# Designing a minibinder for holo-[acyl-carrier-protein] synthase

A tryptophan on a short helix is the landmark of this site on bacterial holo-[acyl-carrier-protein] synthase. Beside it lie hydrophobic side chains, bordered by arginines and lysines. An 86-residue minibinder covers this surface mainly with its helices 3 and 4 and its tail. All structures and effects described here are computed predictions for the interface, not measurements.

Target sequence: MIFGIGIDIIEVARIRKAYKKLGKRFLDGIYTEREQSFCLGRANFAEGLAARWAAKEAFLKALGTGHSRGVRWRDVEIIDNERSRPTIKVYGKPAALLGNRQVHLSISHLEDIATAIVVIERE

Starting binder: SKAKELAVIVKELIKLNPKELSDKEVEALADIFEDFVDALEDETEYDDELLEEAAEYLFELGENHPEHEVRLPRIGVDAAAFVSDN

This is the structural model for those sequences.
Amino acid sequence: MIFGIGIDIIEVARIRKAYKKLGKRFLDGIYTEREQSFCLGRANFAEGLAARWAAKEAFLKALGTGHSRGVRWRDVEIIDNERSRPTIKVYGKPAALLGNRQVHLSISHLEDIATAIVVIERE
Amino acid sequence: SKAKELAVIVKELIKLNPKELSDKEVEALADIFEDFVDALEDETEYDDELLEEAAEYLFELGENHPEHEVRLPRIGVDAAAFVSDN
């Protein structure tokens, strides 16, 4: 049974511009150190950042938190080891709200657009 | 225009110390910044310096107000999107 579904789409150029204009403040406001290290180590870093932005947005929509107190972008971490599908690790308040529910993530992206869908199962 | 009227207000709001604002004040500021960014969609020219300052301020405000850490950076990214590509 499904607890929630979220989808998001974002232009890679929007993320590239945010990084260009805001630098480290943008990265630290949105991404964990692990996510930053992974993405910035690749030539297509903006695609990776945009994909993770879309994944975080999709997760928060699926969870239904909206503007919930204590929720942070960094509480939702995309884990990618290059050999398997990316997964989501959750911390803090979103983790407490999620409980033991299973989370499914799918990401697709091109040079110019990233999209993600998240499905959260009921317990 | 609506955007020019809101820009005057935004110029004053970004001078406020993020650490000294209450949660209610931050919520009101977020509404104003959101209205400002929405109004930019009807414009063809933008104050790049103000947009960059506003985006920076929104991220800083989010750093200091945990209950707004998702909303404020989102508005900041939207504002930055209007900055020219120089």

Every mutation is in the binder. Each variant is built on, and compared with, the template: the most favorable design up to that point.

## The rim at target Arg69 and Arg25

The variant p.Glu67Met alters a loop residue that rests against target Arg69. It is expected to reduce affinity sharply. Methionine still touches the arginine, so the likely loss is the negative charge beside it.

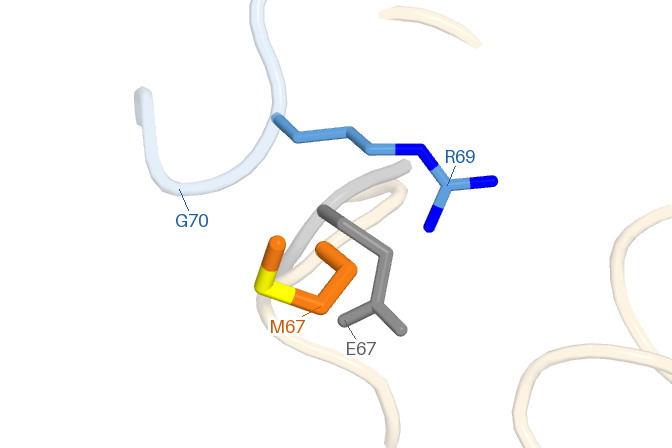
The site of p.Glu67Met with target Arg69 and Gly70; close-ups show old side chains in gray, new ones in orange and target residues in blue. Only one of the repeated predictions is pictured each time, with dashes for its possible hydrogen bonds; the text follows the consensus of the predictions, so the two can differ.

In helix 3, p.Glu63Leu replaces a salt-bridge partner of target Arg25. Affinity is expected to fall. Leucine makes no lasting target contact, so apparently nothing compensates for the missing ion pair.

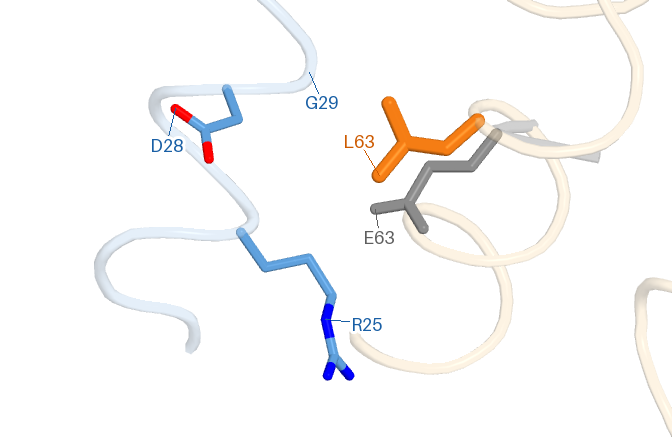
The mutation p.Glu63Leu with target Arg25, Asp28 and Gly29.

With p.Glu67Asp, the acid beside target Arg69 becomes shorter. Expected affinity is about the same, and the template stays. Aspartate forms a salt bridge with Arg69 and a hydrogen bond to the target's Gly70 backbone. Set against methionine, this suggests that charge matters more here than length.

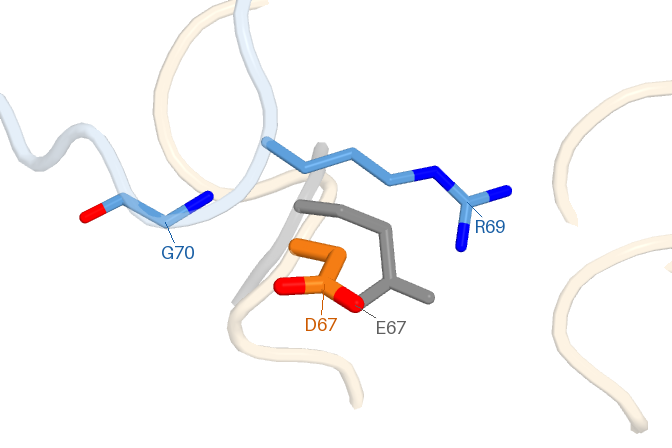
The mutation p.Glu67Asp with target Arg69 and Gly70.

Next, p.Ser22Asn + p.Glu25Asp changes a loop residue and a helix 2 residue, neither in regular contact with the target. No appreciable change in affinity is expected. The new side chains also stay clear, although binder Asp23 now pairs with target Arg69 and binder Glu60 meets target Arg25.

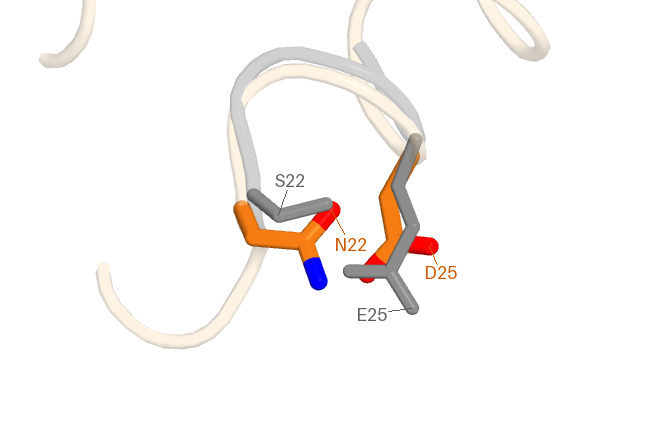
The mutations p.Ser22Asn + p.Glu25Asp, with no target residue near enough to draw.

In p.Glu60Thr + p.Arg71Met, the original helix 3 glutamate grazes target Arg25, while the helix 4 arginine has no stable target partner. The pair is expected to reduce affinity greatly. Yet threonine hydrogen-bonds to Arg25 and methionine reaches target His67, so the contacts do not explain the loss.

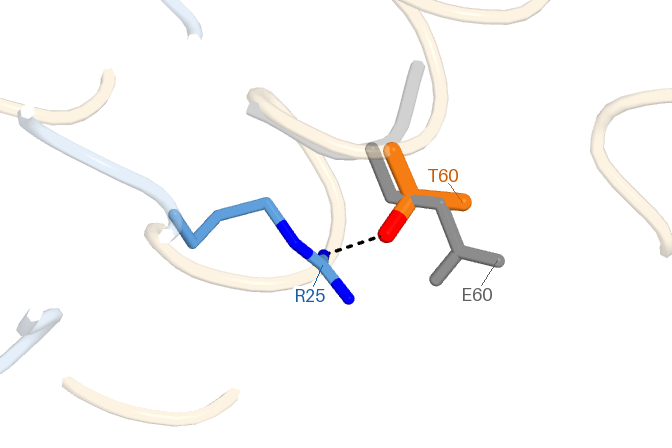
The mutation p.Glu60Thr with target Arg25.

## Helix 4 and its flanking contacts

Both mutations of p.Glu69Gln + p.Ala80Val lie in helix 4. The glutamate leans on target Arg72 and makes a backbone hydrogen bond with target Trp73; the alanine only brushes target Lys17. This variant is expected to enhance affinity and becomes the template. Glutamine keeps the Arg72 contact, valine nestles against target Ala18, Lys21 and Leu22, and binder Asp23 pairs with target Arg69. Added nonpolar packing is a plausible reason, though neither mutation is tested alone.

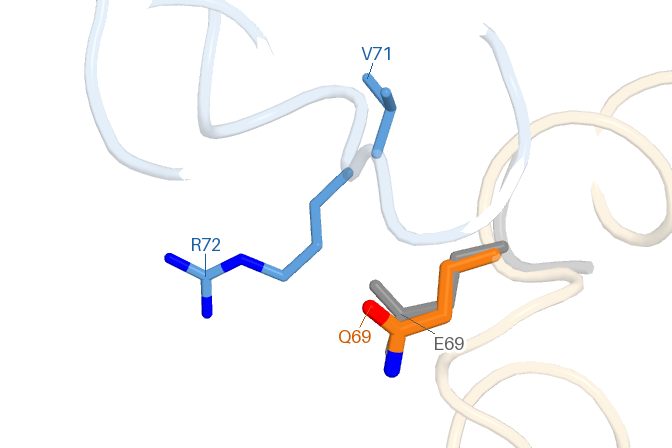
The mutation p.Glu69Gln with target Val71 and Arg72.

The variant p.Glu27Gln + p.Glu63Trp replaces acids in helices 2 and 3 that form salt bridges with target Arg69 and Arg25, respectively. A large drop in affinity is expected. Glutamine hardly reaches Arg69, and tryptophan lies against target Asp28. Losing charge partners on both sides of the site probably outweighs that new contact.

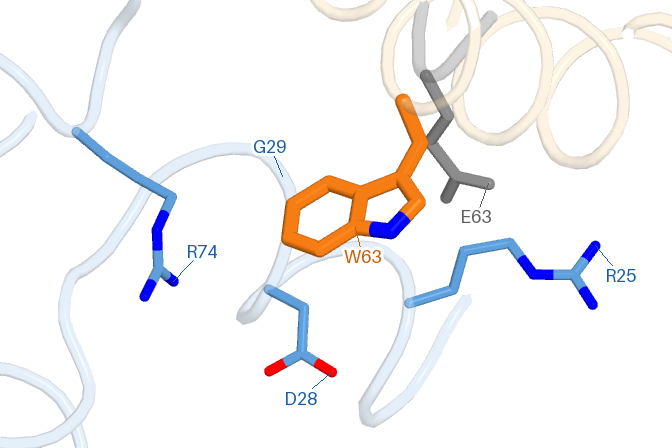
The mutation p.Glu63Trp with target Arg25, Asp28 and Gly29.

In p.Val80Trp + p.Asp85Gln, the valine starts out against target Ala18, Lys21 and Leu22. The tail aspartate has a salt bridge to target Lys17 and a backbone hydrogen bond with target Lys20. Together, the mutations are expected to reduce affinity severely. Tryptophan keeps the valine's partners and adds Lys17, but glutamine loses both bonds, and binder Glu56 parts from target Arg25. Excess bulk, lost charge or both may be responsible.

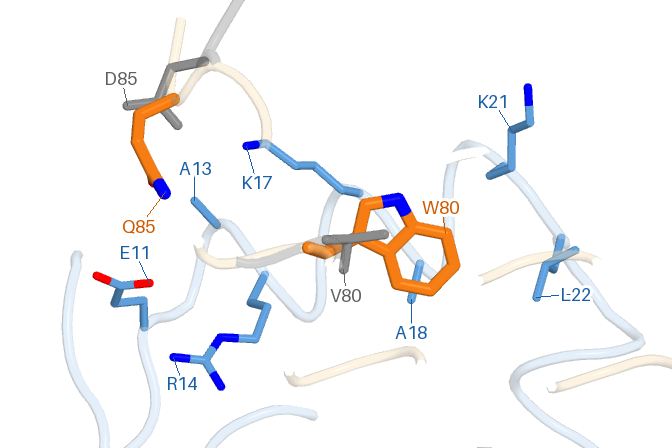
The mutations p.Val80Trp + p.Asp85Gln near target Lys17, Ala18, Lys21 and Leu22, with the old binder overlaid on the new pose.

Along helix 3, p.Glu52Asp + p.Phe59Val shortens a salt-bridge partner of target Lys21 and shrinks a ring that contacts target Leu22, Arg25, Phe26 and Ile30. Expected affinity falls steeply. Aspartate scarcely meets Lys21, valine misses Phe26 and Ile30, and the bridge from binder Glu56 to Arg25 disappears. Both replacements seem too short for their partners.

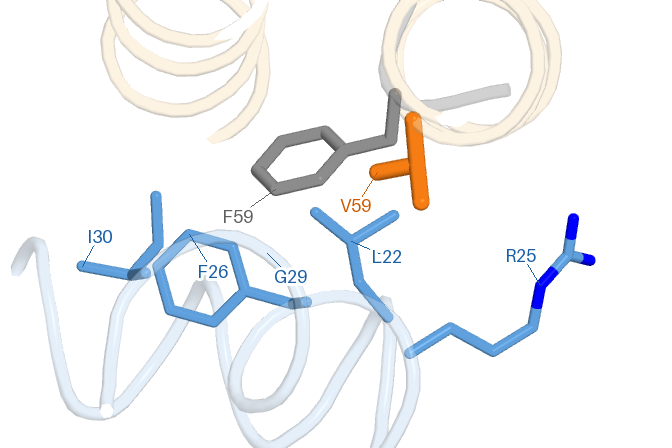
The mutation p.Phe59Val with target Leu22, Arg25, Phe26 and Ile30.

In the tail, p.Val83Glu + p.Ser84Asp replaces a valine that touches target Lys21 and makes a backbone hydrogen bond with target Lys17, plus a serine that skims Lys21. The variant is expected to reduce affinity drastically. It cannot be placed reliably on the target, so the cause is uncertain. Evidently, adding acids near lysines is not enough in itself.

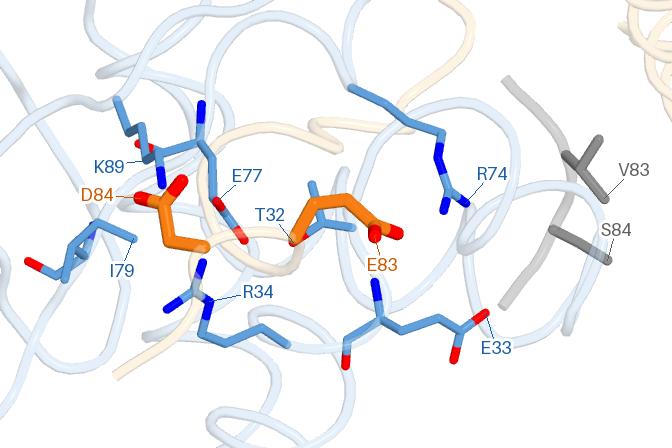
The p.Val83Glu + p.Ser84Asp variant overlaid on the template's pose, with target residues including Glu33, Arg34 and Arg74.

## Around target Trp73 and along the tail

The mutation p.Pro73Met changes a helix 4 residue whose only partner is target Trp73. It is expected to enhance affinity, and it joins the template. Methionine keeps that contact and extends to target Gly29 and Ile30, while binder Glu67 gains a backbone-to-backbone hydrogen bond with target Gly70. The longer side chain probably fills the hydrophobic surface better, and removing proline may also ease the helix.

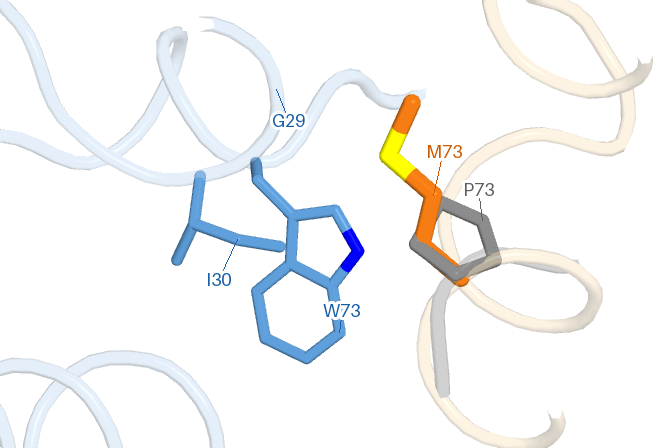
The mutation p.Pro73Met with target Gly29, Ile30 and Trp73.

With p.Val83Tyr, a ring replaces the tail valine that contacts target Lys17 and Lys21. Reduced affinity is expected. Tyrosine preserves those interactions and adds a hydrogen bond to Lys21, so the contacts offer no clear explanation.

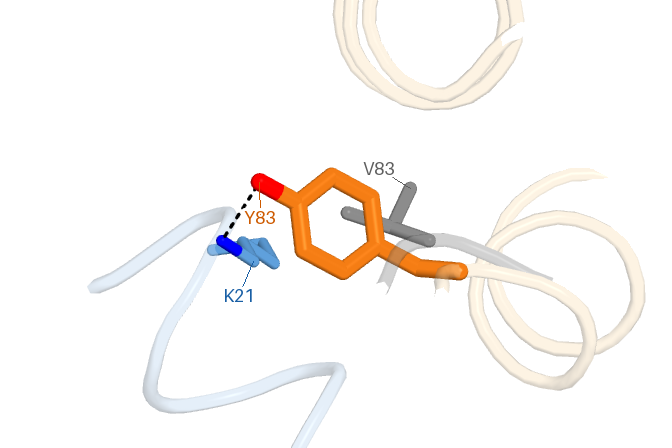
The mutation p.Val83Tyr with target Lys21.

Nearby, p.Asp85Glu lengthens the acid paired with target Lys17. Affinity is expected to hold steady, and the template keeps aspartate. The salt bridge survives, presumably because the tail can accommodate either length.

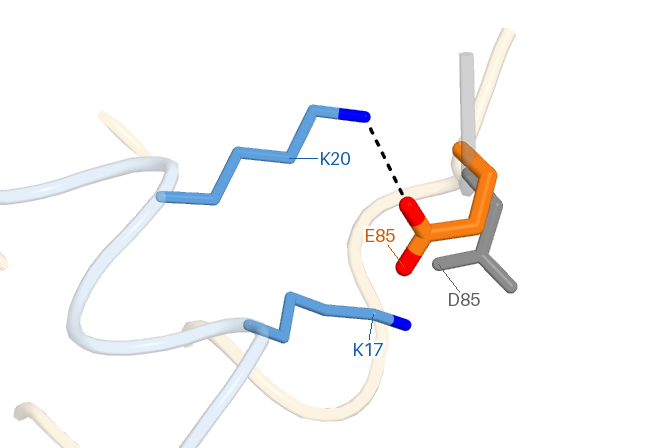
The mutation p.Asp85Glu with target Lys17 and Lys20.

In helix 4, p.Arg74Asp reverses the charge of a residue that forms a salt bridge with target Glu57. This is expected to reduce affinity. Aspartate sits close to the glutamate, likely turning attraction into repulsion. Even a mostly basic site can have a spot that calls for a positive partner.

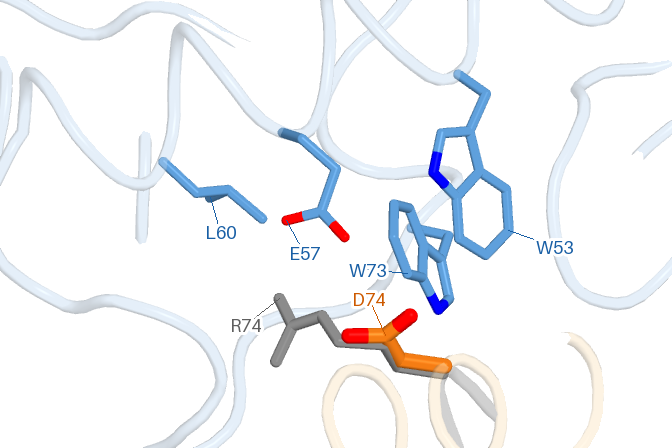
The mutation p.Arg74Asp with target Trp53, Glu57, Leu60 and Trp73.

The glutamine replaced in p.Gln69Lys lies against target Arg72 and Trp73 and, in this template, hydrogen-bonds to the Trp73 backbone. The expected loss of affinity is large. Lysine retains only the Arg72 contact. A positive charge beside that arginine, together with the lost Trp73 interactions, probably accounts for the result.

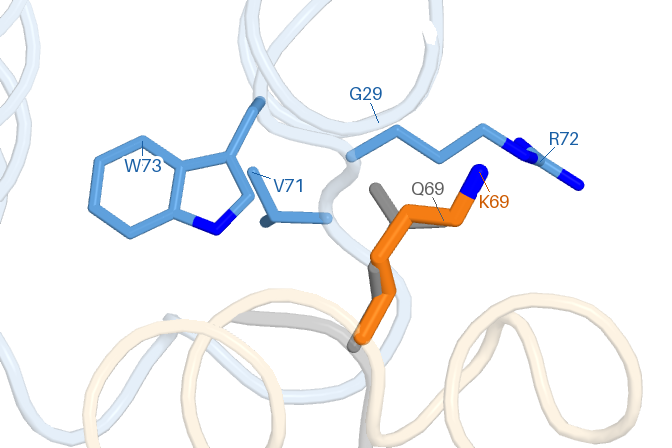
The mutation p.Gln69Lys with target Val71, Arg72 and Trp73.

## Facing the target from Ala18 to Ile30

In p.Glu63Asp + p.Val80Glu, the original glutamate pairs with target Arg25, and the valine touches target Ala18 and Lys21. The combination is expected to reduce affinity. Aspartate falls out of contact, suggesting that binder position 63 needs reach as well as charge. The new glutamate meets target Lys21 and Leu22 but leaves Ala18, so either mutation could contribute.

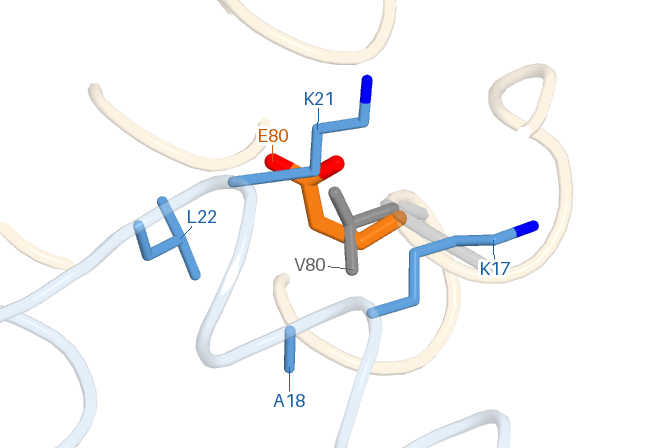
The mutation p.Val80Glu with target Lys17, Ala18, Lys21 and Leu22.

On its own, p.Val80Asp replaces that same valine beside target Ala18 and Lys21. Lower affinity is expected. Aspartate touches target Lys17 and Lys21 and hydrogen-bonds to the Ala18 backbone, but forms no salt bridge. Binder Ala55 and Val77 lose their contacts with target Leu22 and Ala18, respectively. A charge appears to disturb this nonpolar patch.

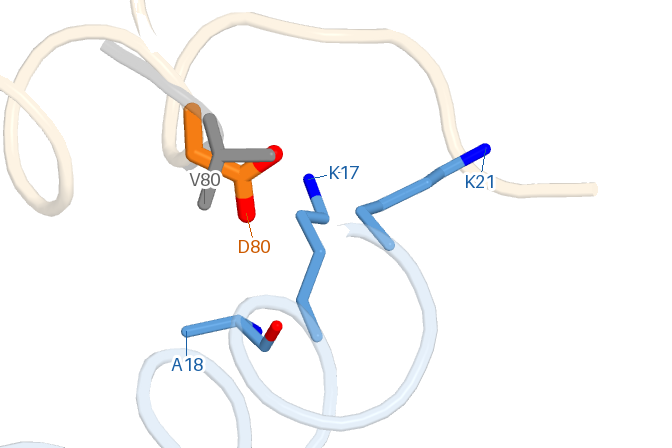
The mutation p.Val80Asp with target Lys17, Ala18 and Lys21.

The variant p.Gln69Glu + p.Met73Lys changes the glutamine at target Arg72 and Trp73 and the methionine at target Gly29, Ile30 and Trp73. Expected affinity is essentially unchanged, so the template stands. Glutamate forms a salt bridge with Arg72, while lysine keeps the methionine's contacts and hydrogen-bonds to the Gly29 backbone. These gains may offset the loss of bridges from binder Asp23 and Glu63.

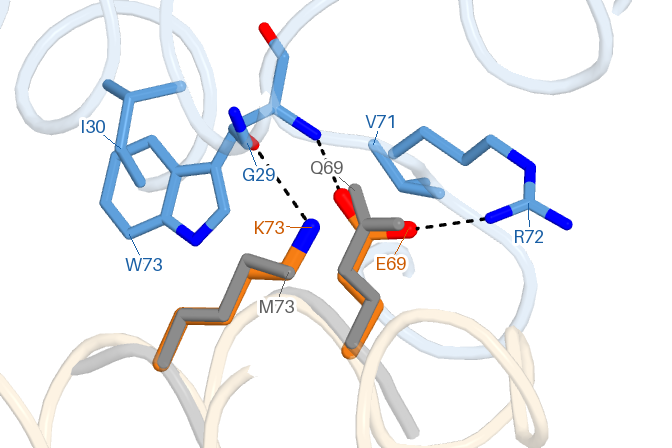
The mutations p.Gln69Glu + p.Met73Lys with target Gly29, Ile30, Arg72 and Trp73.

In helix 3, p.Phe59Arg + p.Glu60Trp replaces the ring on target Leu22, Arg25, Phe26 and Ile30, along with the glutamate that grazes Arg25. Affinity is expected to decrease. Arginine keeps only Arg25, a like charge, tryptophan finds no stable partner, and binder Glu63 loses its salt bridge. Lost hydrophobic packing and repulsion are plausible causes.

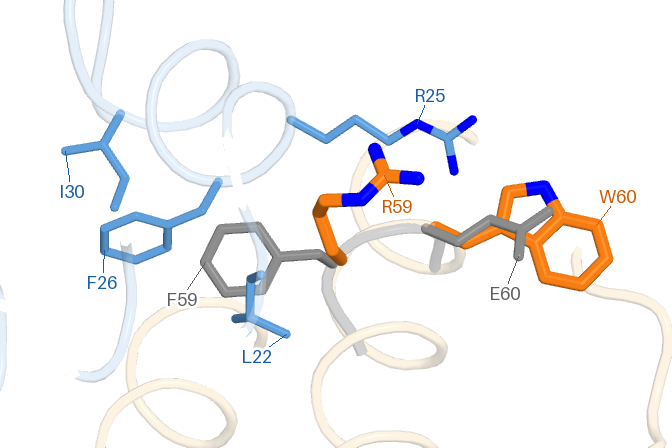
The mutations p.Phe59Arg + p.Glu60Trp with target Leu22, Arg25, Phe26 and Ile30.

## The interface as a whole

The best design carries p.Glu69Gln + p.Pro73Met + p.Ala80Val. It is expected to enhance affinity greatly over the starting binder, and its interface is predicted with confidence.

Final binder: SKAKELAVIVKELIKLNPKELSDKEVEALADIFEDFVDALEDETEYDDELLEEAAEYLFELGENHPEHQVRLMRIGVDAVAFVSDN

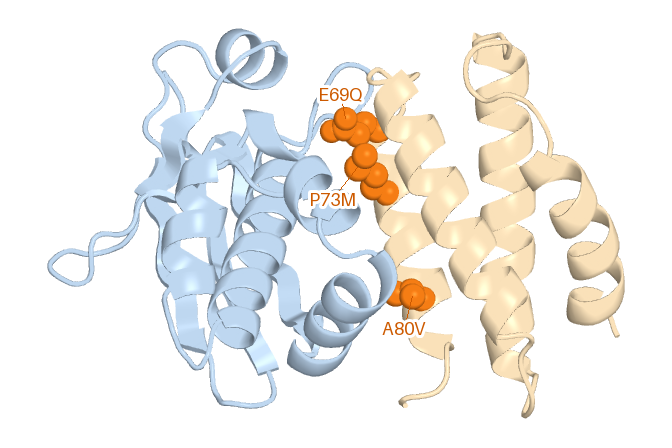
The final complex, with the target pale blue, the binder pale orange and side chains that differ from the start as orange spheres.

The predictions favor a well-filled nonpolar center. Binder Phe59 covers target Leu22, Phe26 and Ile30, and a long side chain such as Met73 spans target Ile30 and Trp73. A compact hydrophobe at binder position 80 suits target Ala18. Binder Val70 and Val77, never varied, complete this center.

Around it, the predictions favor matched charges: binder Glu63 for target Arg25, an acid at binder position 67 for target Arg69, an acid at binder position 85 for target Lys17, and binder Arg74 for target Glu57. Binder Glu27 and Glu52 also form salt bridges, though they are varied only alongside other residues. Glutamine or glutamate fits binder position 69.

On the binder, the predictions argue against lysine at 69, acids at 74 or 80, tyrosine at 83, and removing the charge at 63 or 67. Paired mutations also caution against shrinking or charging position 59, enlarging position 80 to tryptophan, and adding acids at 83 and 84.